Researcher: The target is a phosphoserine phosphatase from Actinomycetota.

Target sequence: MPRLLVVLDVDSTLIGEEVVDLLADAAGVGDEVASITAAAMRGELDFAGSLTRRVALLEGLPEQVLDEVRGRITVTDGVPELVAAVHAGGGAIGAVSGGFRQVLDPLAAELGLDRRHANDLEVVDGRLTGRVLGRIVDAEVKRERLLAWAAELGATRTVAVGDGANDLLMMSAAGLSVGFDAKPAVRAVADVCLPGRSLRPLLRLL

Starting minibinder sequence: MSNEEEIEEQIEEDAKDPEYRKEVEEMMESGELEGYFKEYGEKIGRLVEAYYKKAYNYVKRLREREGR

Backbone model:
Amino acid sequence: MPRLLVVLDVDSTLIGEEVVDLLADAAGVGDEVASITAAAMRGELDFAGSLTRRVALLEGLPEQVLDEVRGRITVTDGVPELVAAVHAGGGAIGAVSGGFRQVLDPLAAELGLDRRHANDLEVVDGRLTGRVLGRIVDAEVKRERLLAWAAELGATRTVAVGDGANDLLMMSAAGLSVGFDAKPAVRAVADVCLPGRSLRPLLRLL
Amino acid sequence: MSNEEEIEEQIEEDAKDPEYRKEVEEMMESGELEGYFKEYGEKIGRLVEAYYKKAYNYVKRLREREGR
């Protein structure tokens, strides 16, 4: 059997929430985040610029806020079944995110994911600095991760699942691309879009 | 194959939502499609452009029927 690799986007795909929005709510800066989101929608900021500005608003928050955010995360219906089905077939499953490893890493361990990659929030002396460490996870990074994981695992079948524009390059590189609660740009590119907000239908495509 | 027919059906269902119609109009009227070509390349840009052209034509027909 060819080895399968399934790669999921995280925010609004693996989980029901947008992590940066939960952090902004905890920080009391929702209005400022909404303003940045609006500027990005008008084309005044690219994705990386938007993320950088939103994270800057989190400067000074105690790192314990990440525990609160993790407690508010809901796992998308069908994820445990998907992980089990992929593993039962000898495959691997990973998650790649424009969100943050501080939220993703514990979740990935709990769910039994084989690979994970996300942005790294800088923490110094127990507080968020308002910075992201290293290269921002954009569409190119997501594509690079899918391809690198496929090579590392010897995967000959790749499936990419996502909802937004920053998943487009990863989807184009995968053998099968799946839109989940997908934005219009993803609908235009994906091989198939799942109905509703459950990942259970994906099991039939594996 | 079935993607074109499925896309048209999805557009019709999605266009029931006023926010979707607003997004489609803004994408086509503002020139934001150029960003997809620039950021994601010609192949993806053309696919996204084709989608929004179909969606825009449908939304315009709805607006004309509704007197908007």
């Amino acid at each position: 059997m060819p080895r399968l690799l399934v790669v999921l986007d995280v925010d609004s795909t693996l989980i029901g929430e947008e992590v940066v929005d939960l952090l902004a709510d905890a920080a009391g800066v929702g209005d400022e985040v909404a303003s940045i989101t609006a500027a990005a929608m008008r084309g005044e900021l690219d994705f990386a610029g938007s993320l950088t500005r939103r994270v800057a608003l989190l400067e000074g928050l105690p790192e314990q806020v990440l525990d609160e955010v993790r407690g508010r995360i809901t796992v998308t219906d069908g994820v445990p079944e998907l992980v089990a089905a992929v593993h039962a077939g000898g495959g691997a499953i990973g998650a790649v995110s424009g969100g943050f490893r501080q939220v993703l890493d514990p979740l990935a361990a709990e769910l039994g994911l084989d690979r994970r990659h996300a942005n790294d929030l800088e923490v110094v002396d127990g507080r968020l600095t308002g910075r992201v460490l290293g290269r921002i996870v954009d569409a190119e990074v997501k594509r690079e991760r899918l391809l690198a994981w496929a090579a590392e695992l010897g995967a000959t079948r790749t499936v990419a699942v996502g909802d937004g524009a920053n998943d487009l390059l990863m989807m184009s590189a995968a053998g099968l691309s799946v839109g989940f609660d997908a934005k219009p740009a993803v609908r235009a590119v994906a091989d198939v879009c799942l109905p509703g907000r459950s990942l259970r239908p994906l099991l039939r495509l594996l | 194959m079935s993607n074109e027919e499925e896309i048209e059906e999805q557009i019709e269902e999605d266009a029931k939502d006023p926010e979707y119609r607003k997004e489609v109009e803004e994408m086509m009227e503002s020139g934001e499609l150029e960003g997809y070509f620039k950021e994601y390349g010609e192949k993806i840009g053309r696919l996204v452009e084709a989608y929004y052209k179909k969606a825009y034509n449908y939304v315009k027909r709805l607006r004309e029927r509704e007197g908007r």

Modeller: All structures and effects here are model predictions, with no experimental testing behind them.

Researcher: What does Met27→Glu + Tyr40→Phe do to the binder?

Modeller: Predicted affinity increases, and this mutant becomes the reference, the design that new changes build on. Phe40, in helix 3, keeps tyrosine's packing against target Ala165, Leu168 and Leu169 but gives up a hydrogen bond to that alanine's backbone. Position 27 makes no lasting contact either way, while binder Asp14 and Tyr51 gain packing against target Arg187. Neither change can be credited alone.

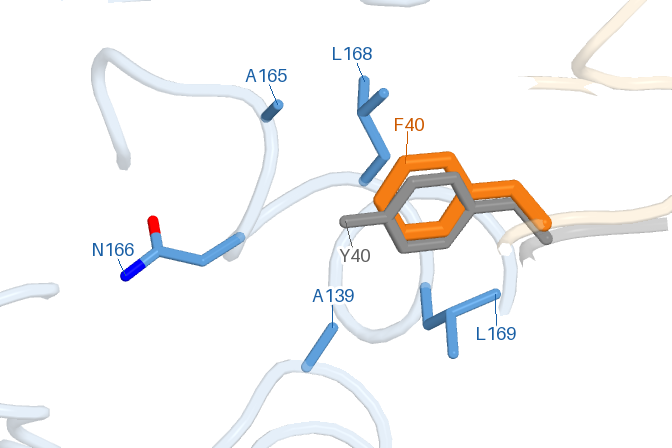
Tyr40→Phe, with the old side chain gray, the new one orange, and target residues, including Ala165, Leu168 and Leu169, blue. These views use one predicted model apiece and draw its polar contacts as dashes; the discussion ignores those that don't recur across predictions.

Researcher: What about Gln10→Asn + Glu32→Met + Val48→Ile?

Modeller: Predicted binding is stronger, so all three are kept. In helix 3, Glu32 rests against target Arg42, whereas methionine also reaches target Met41, a plausible hydrophobic match. Asn10 loses a faint contact with target Arg187, and Ile48, in helix 4, trades packing against target Ala185 for light contact over a wider patch. Binder Phe40 also picks up target Ala139.

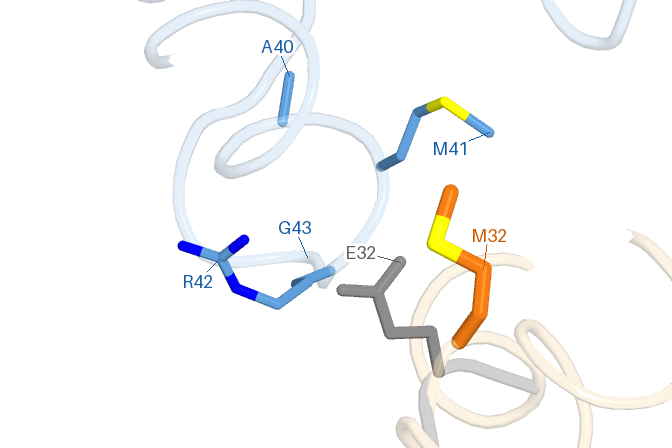
Glu32→Met beside target Met41, Arg42 and Gly43.

Researcher: And Tyr20→Lys + Phe40→Leu + Tyr51→Trp?

Modeller: Predicted affinity is far lower, and the reference stands. Tyr20 in helix 2 and Tyr51 in helix 4 normally lie against target Pro184 and Arg187, while Phe40 covers the target's leucine patch. The mutant has no reliable placement, perhaps because both regions are disturbed at once.

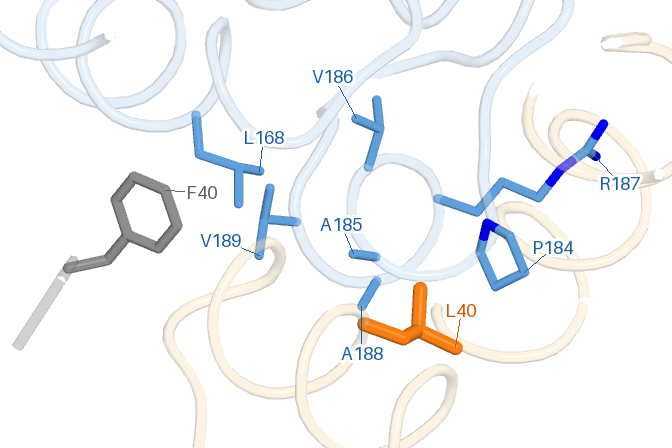
Phe40→Leu, with the mutant overlaid on the reference pose and target Leu168 and Pro184 through Val189 drawn.

Researcher: How does Glu23→Gly + Phe40→Asn + Tyr52→Arg fare?

Modeller: The predicted effect is strongly negative, so it is dropped. Small, polar Asn40 only grazes target Leu169, probably leaving the hydrophobic patch poorly covered. Gly23 loses most of glutamate's contact with target Lys183 and Pro184. Arg52 loses tyrosine's packing against target Pro184 and Ala185 and its hydrogen bond to the latter's backbone. The whole binder shifts.

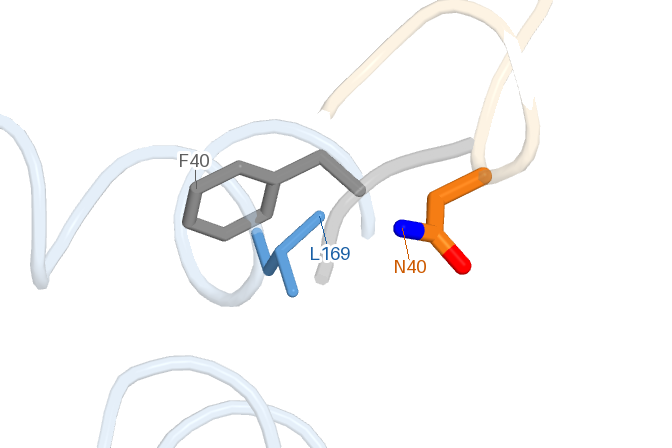
Phe40→Asn near target Leu169, with the reference binder overlaid on the new pose.

Researcher: What happens with Gly35→His + Leu47→Val?

Modeller: Predicted affinity is higher, and both are carried forward. Val47, in helix 4, meets target Val189 as leucine does, and binder Ile48 now settles against that residue too. Position 35 has no lasting target contact before or after. Replacing glycine might steady helix 3, but that is an inference.

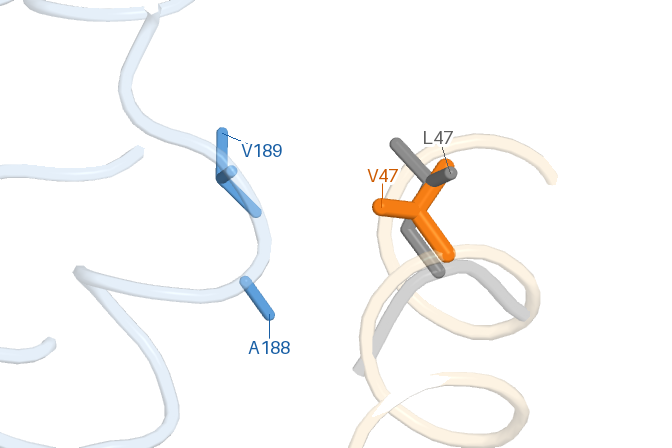
Leu47→Val beside target Ala188 and Val189.

Researcher: And Glu23→Ala + Tyr36→Leu?

Modeller: Predicted binding is much weaker, so neither is kept. Tyr36, in helix 3, lies across target Leu168 and Ala185, which leucine only brushes, presumably lacking the ring's reach. Ala23 keeps target Pro184 but loses target Lys183. A new hydrogen bond from binder Ser30 to the backbone of target Met41 does not compensate.

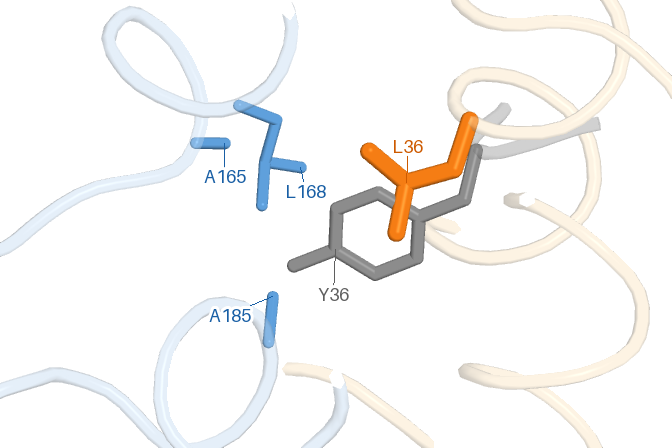
Tyr36→Leu with target Ala165, Leu168 and Ala185.

Researcher: What does Tyr51→Lys + Tyr52→Phe give?

Modeller: Predicted affinity decreases sharply, and the reference stays. Together the tyrosines cover target Pro184, Ala185, Arg187 and Ala188, but the mutant cannot be placed with confidence. Lysine may put an unwelcome positive charge near the target arginine, and phenylalanine lacks tyrosine's hydrogen-bonding hydroxyl.

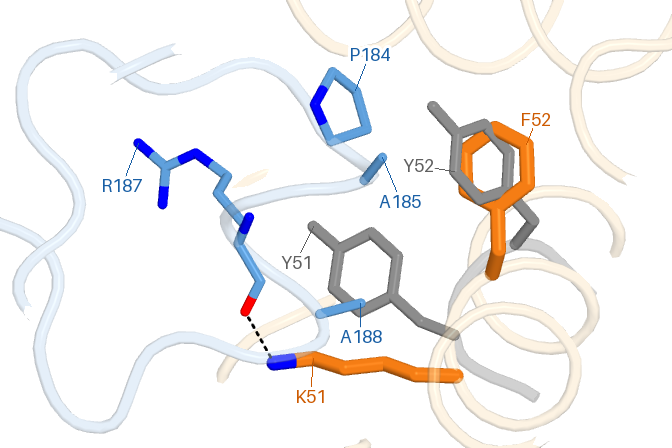
Tyr51→Lys + Tyr52→Phe with target Pro184, Ala185, Arg187 and Ala188.

Researcher: How about Tyr20→Asn + Phe40→Tyr + Tyr52→Leu?

Modeller: Predicted affinity is about the same, so the reference is retained. Tyr40 restores the hydrogen bond to target Ala165, and Asn20 gives up target Pro184 but hydrogen-bonds to target Arg187. Leu52 only skims that proline, and binder Glu39 comes near the like-charged target Asp46. Gains and losses may cancel.

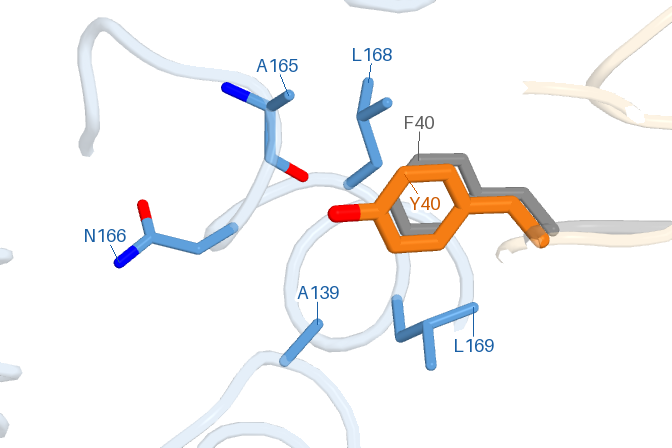
Phe40→Tyr among target Ala139, Ala165, Leu168 and Leu169.

Researcher: What follows from Asp14→Ala + Lys38→Arg + Val47→Lys?

Modeller: The predicted effect is positive, making this the new reference. Ala14, in helix 1, loses the salt bridge to target Arg187 but still lies against it. Binder Asn10 now packs against that arginine and hydrogen-bonds to it through side chain and backbone, possibly because alanine leaves room. Arg38 gains a glancing contact with target Gly43, while Lys47 leaves target Val189 and just reaches target Ala188.

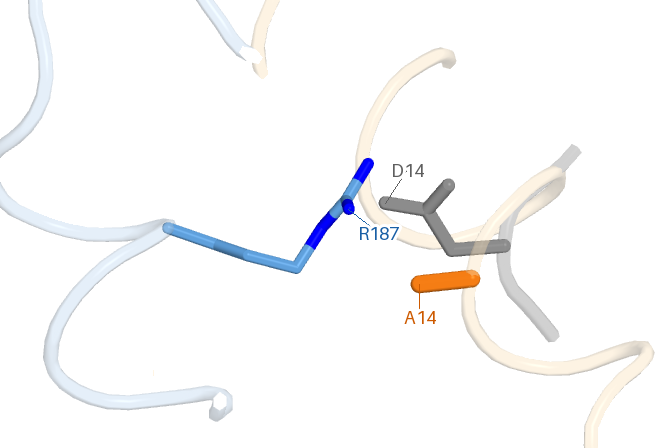
Asp14→Ala beside target Arg187.

Researcher: And Phe40→Tyr + Lys43→Glu + Asn57→Asp?

Modeller: Predicted binding is essentially unchanged, and the mutant is set aside. Tyr40 adds contact with target Ala139 and the hydrogen bond to target Ala165, while binder Asn10 loses its backbone bond to target Arg187. Positions 43 and 57, in helix 4, make no lasting target contact in either form.

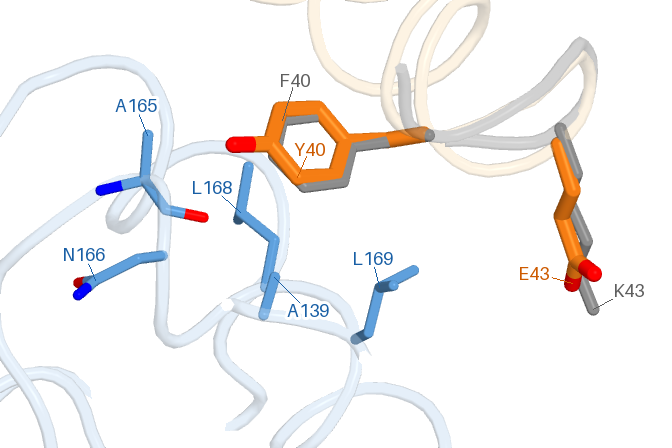
Phe40→Tyr + Lys43→Glu, shown with target Ala139, Ala165, Leu168 and Leu169.

Researcher: What about Leu33→Val + Phe40→Tyr + Tyr52→Leu?

Modeller: The predicted effect is roughly neutral, so nothing is adopted. Position 33 stays out of contact, and Tyr40 again bonds to target Ala165. Leu52 loses tyrosine's hydrogen bond to target Ala185 and most of its packing, which suggests that this ring is dispensable, at least alongside Tyr40.

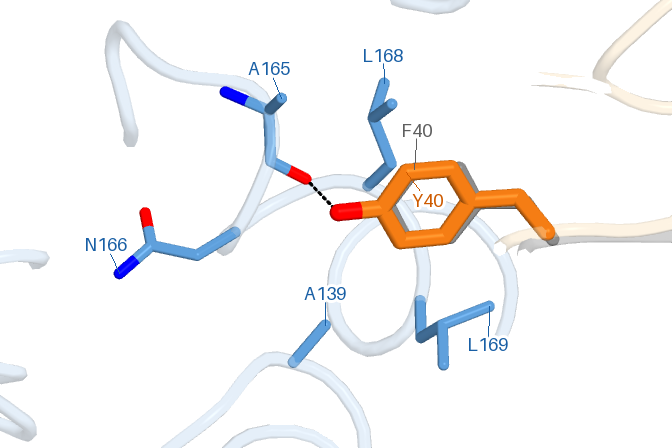
Phe40→Tyr with target Ala165, Asn166, Leu168 and Leu169.

Researcher: How does Tyr20→Met + Phe40→Ala compare?

Modeller: Predicted affinity is much lower, and the reference holds. Alanine seems too small to replace the ring, making only marginal contact with target Arg143, Leu169 and Ser172. Met20 keeps target Pro184 but not target Arg187. The binder shifts, and its Asn10 lets go of that arginine as well.

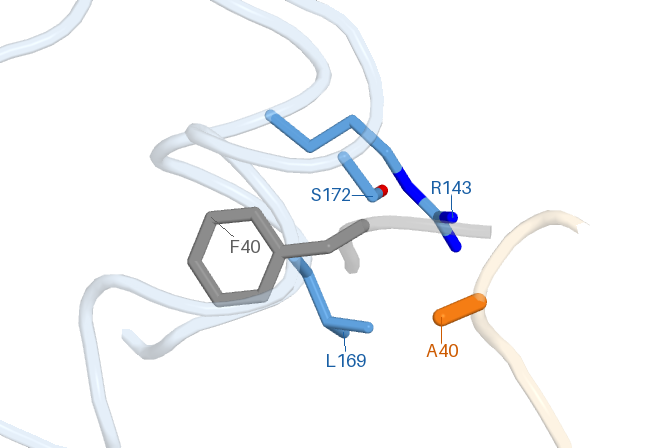
Phe40→Ala near target Arg143, Leu169 and Ser172, with the reference binder overlaid on the new pose.

Researcher: And Glu9→Ala + Tyr20→Asn + Phe40→Tyr?

Modeller: Predicted affinity hardly moves, leaving the reference in place. Position 9 has no lasting contact either way, and Tyr40 retains the packing while adding its hydrogen bond. Asn20 only brushes target Pro184 and Arg187 this time, so close packing there appears unnecessary in this combination.

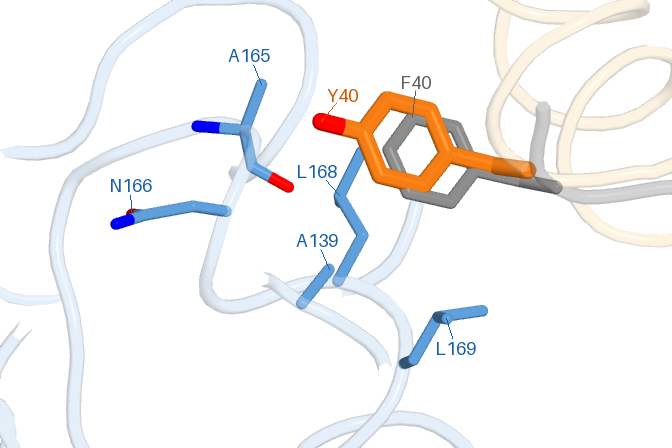
Phe40→Tyr beside target Ala139, Ala165, Leu168 and Leu169.

Researcher: What does Ala14→Val + Phe40→His + Tyr52→Phe do?

Modeller: Predicted binding is far weaker, so the changes are discarded. His40 reaches target Leu168 and Leu169 but loses target Ala165, and its more polar ring probably suits the patch less well. Val14 scarcely meets target Arg187, and binder Asn10 loses its hold there, perhaps through crowding. Phe52 keeps its packing but loses the hydrogen bond.

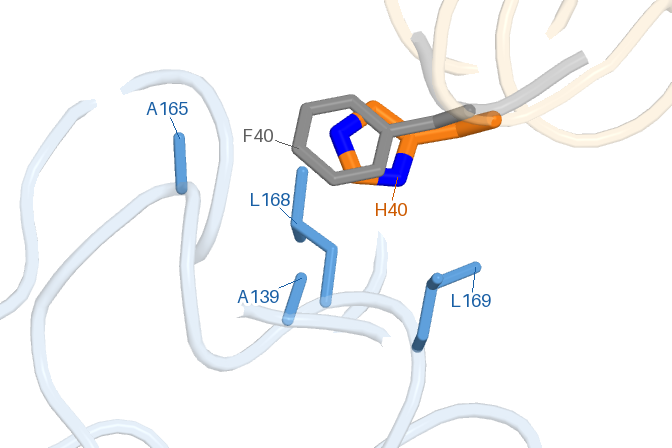
Phe40→His among target Ala139, Ala165, Leu168 and Leu169.

Researcher: How about Glu23→Asp + Ile44→Pro?

Modeller: Predicted affinity decreases steeply, and neither is kept. Ile44 normally sits against target Leu168 and Ser172, and Glu23 against target Lys183 and Pro184. No dependable bound arrangement emerges for the mutant. Proline probably distorts helix 4, though aspartate's shorter reach could contribute.

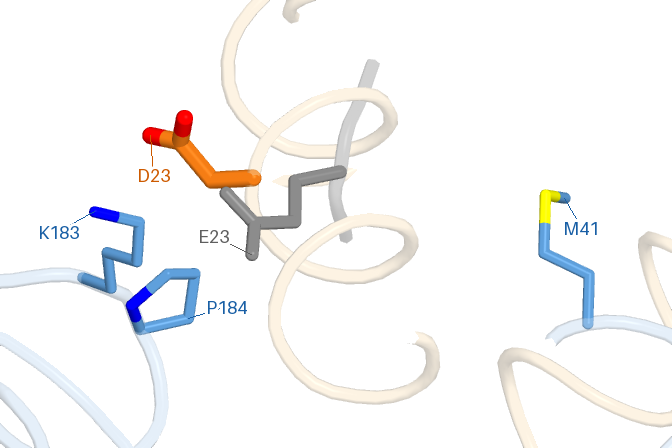
Glu23→Asp with target Met41, Lys183 and Pro184.

Researcher: And Asn10→Phe + Ile44→Gln + Lys47→Tyr?

Modeller: The predicted effect is strongly negative, so the reference remains. The mutant's placement is too uncertain to assign contacts. Phenylalanine cannot make asparagine's side-chain hydrogen bond to target Arg187, glutamine would bring a polar group to target Leu168, and tyrosine adds bulk where lysine grazes target Ala188. Any of these could matter.

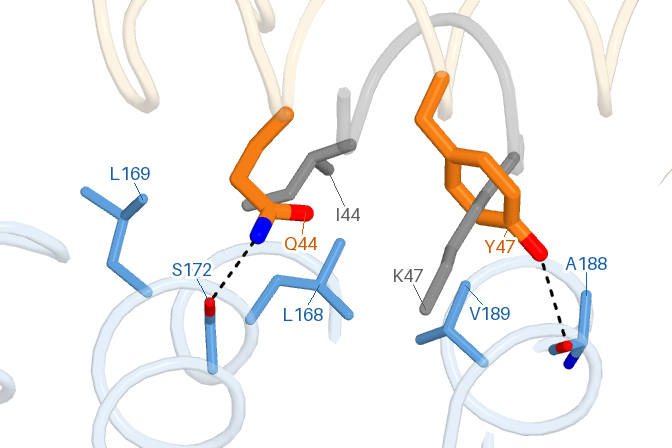
Ile44→Gln + Lys47→Tyr with target Leu168, Leu169, Ser172, Ala188 and Val189.

Researcher: Which design is best overall?

Modeller: The current reference, whose predicted affinity is far higher than the starting design's and whose interface is modelled with confidence. It carries Gln10→Asn + Asp14→Ala + Met27→Glu + Glu32→Met + Gly35→His + Lys38→Arg + Tyr40→Phe + Leu47→Lys + Val48→Ile.

Final sequence: MSNEEEIEENIEEAAKDPEYRKEVEEEMESGMLEHYFREFGEKIGRKIEAYYKKAYNYVKRLREREGR

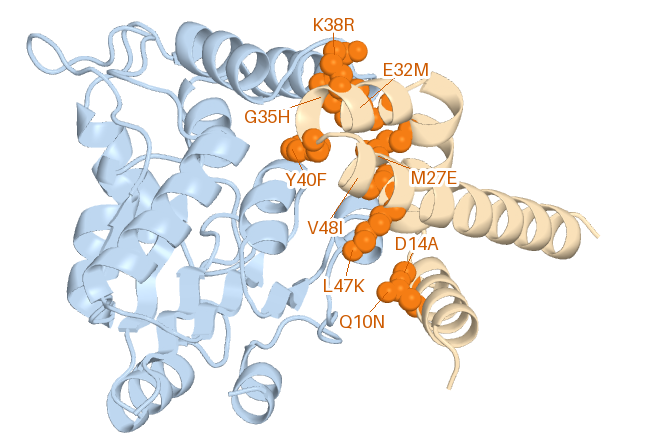
The final complex, with the target pale blue, the binder pale orange, and side chains that differ from the start as orange spheres.

Researcher: What does this target want from a binder?

Modeller: The predictions favor hydrophobic cover for target Ala165, Leu168 and Leu169. Binder position 40 does best with a large aromatic ring, phenylalanine and tyrosine faring similarly, with Ile44 alongside. They also favor covering the target stretch from Lys183 to Val189 with the binder's long Glu23, aliphatic Ile48 and aromatic Tyr36 and Tyr51. At target Arg187, hydrogen-bonding Asn10 pairs well with small Ala14, without the salt bridge. Binder Tyr20 and Tyr52 are more negotiable, accepting asparagine and leucine respectively in mutants carrying Tyr40.

The predictions argue against small, aliphatic or more polar replacements at binder position 40, proline or glutamine at 44, shortening 23, and replacing Tyr36 or Tyr51. Because every mutant combines changes, these preferences are inferences, with the broadest support at position 40.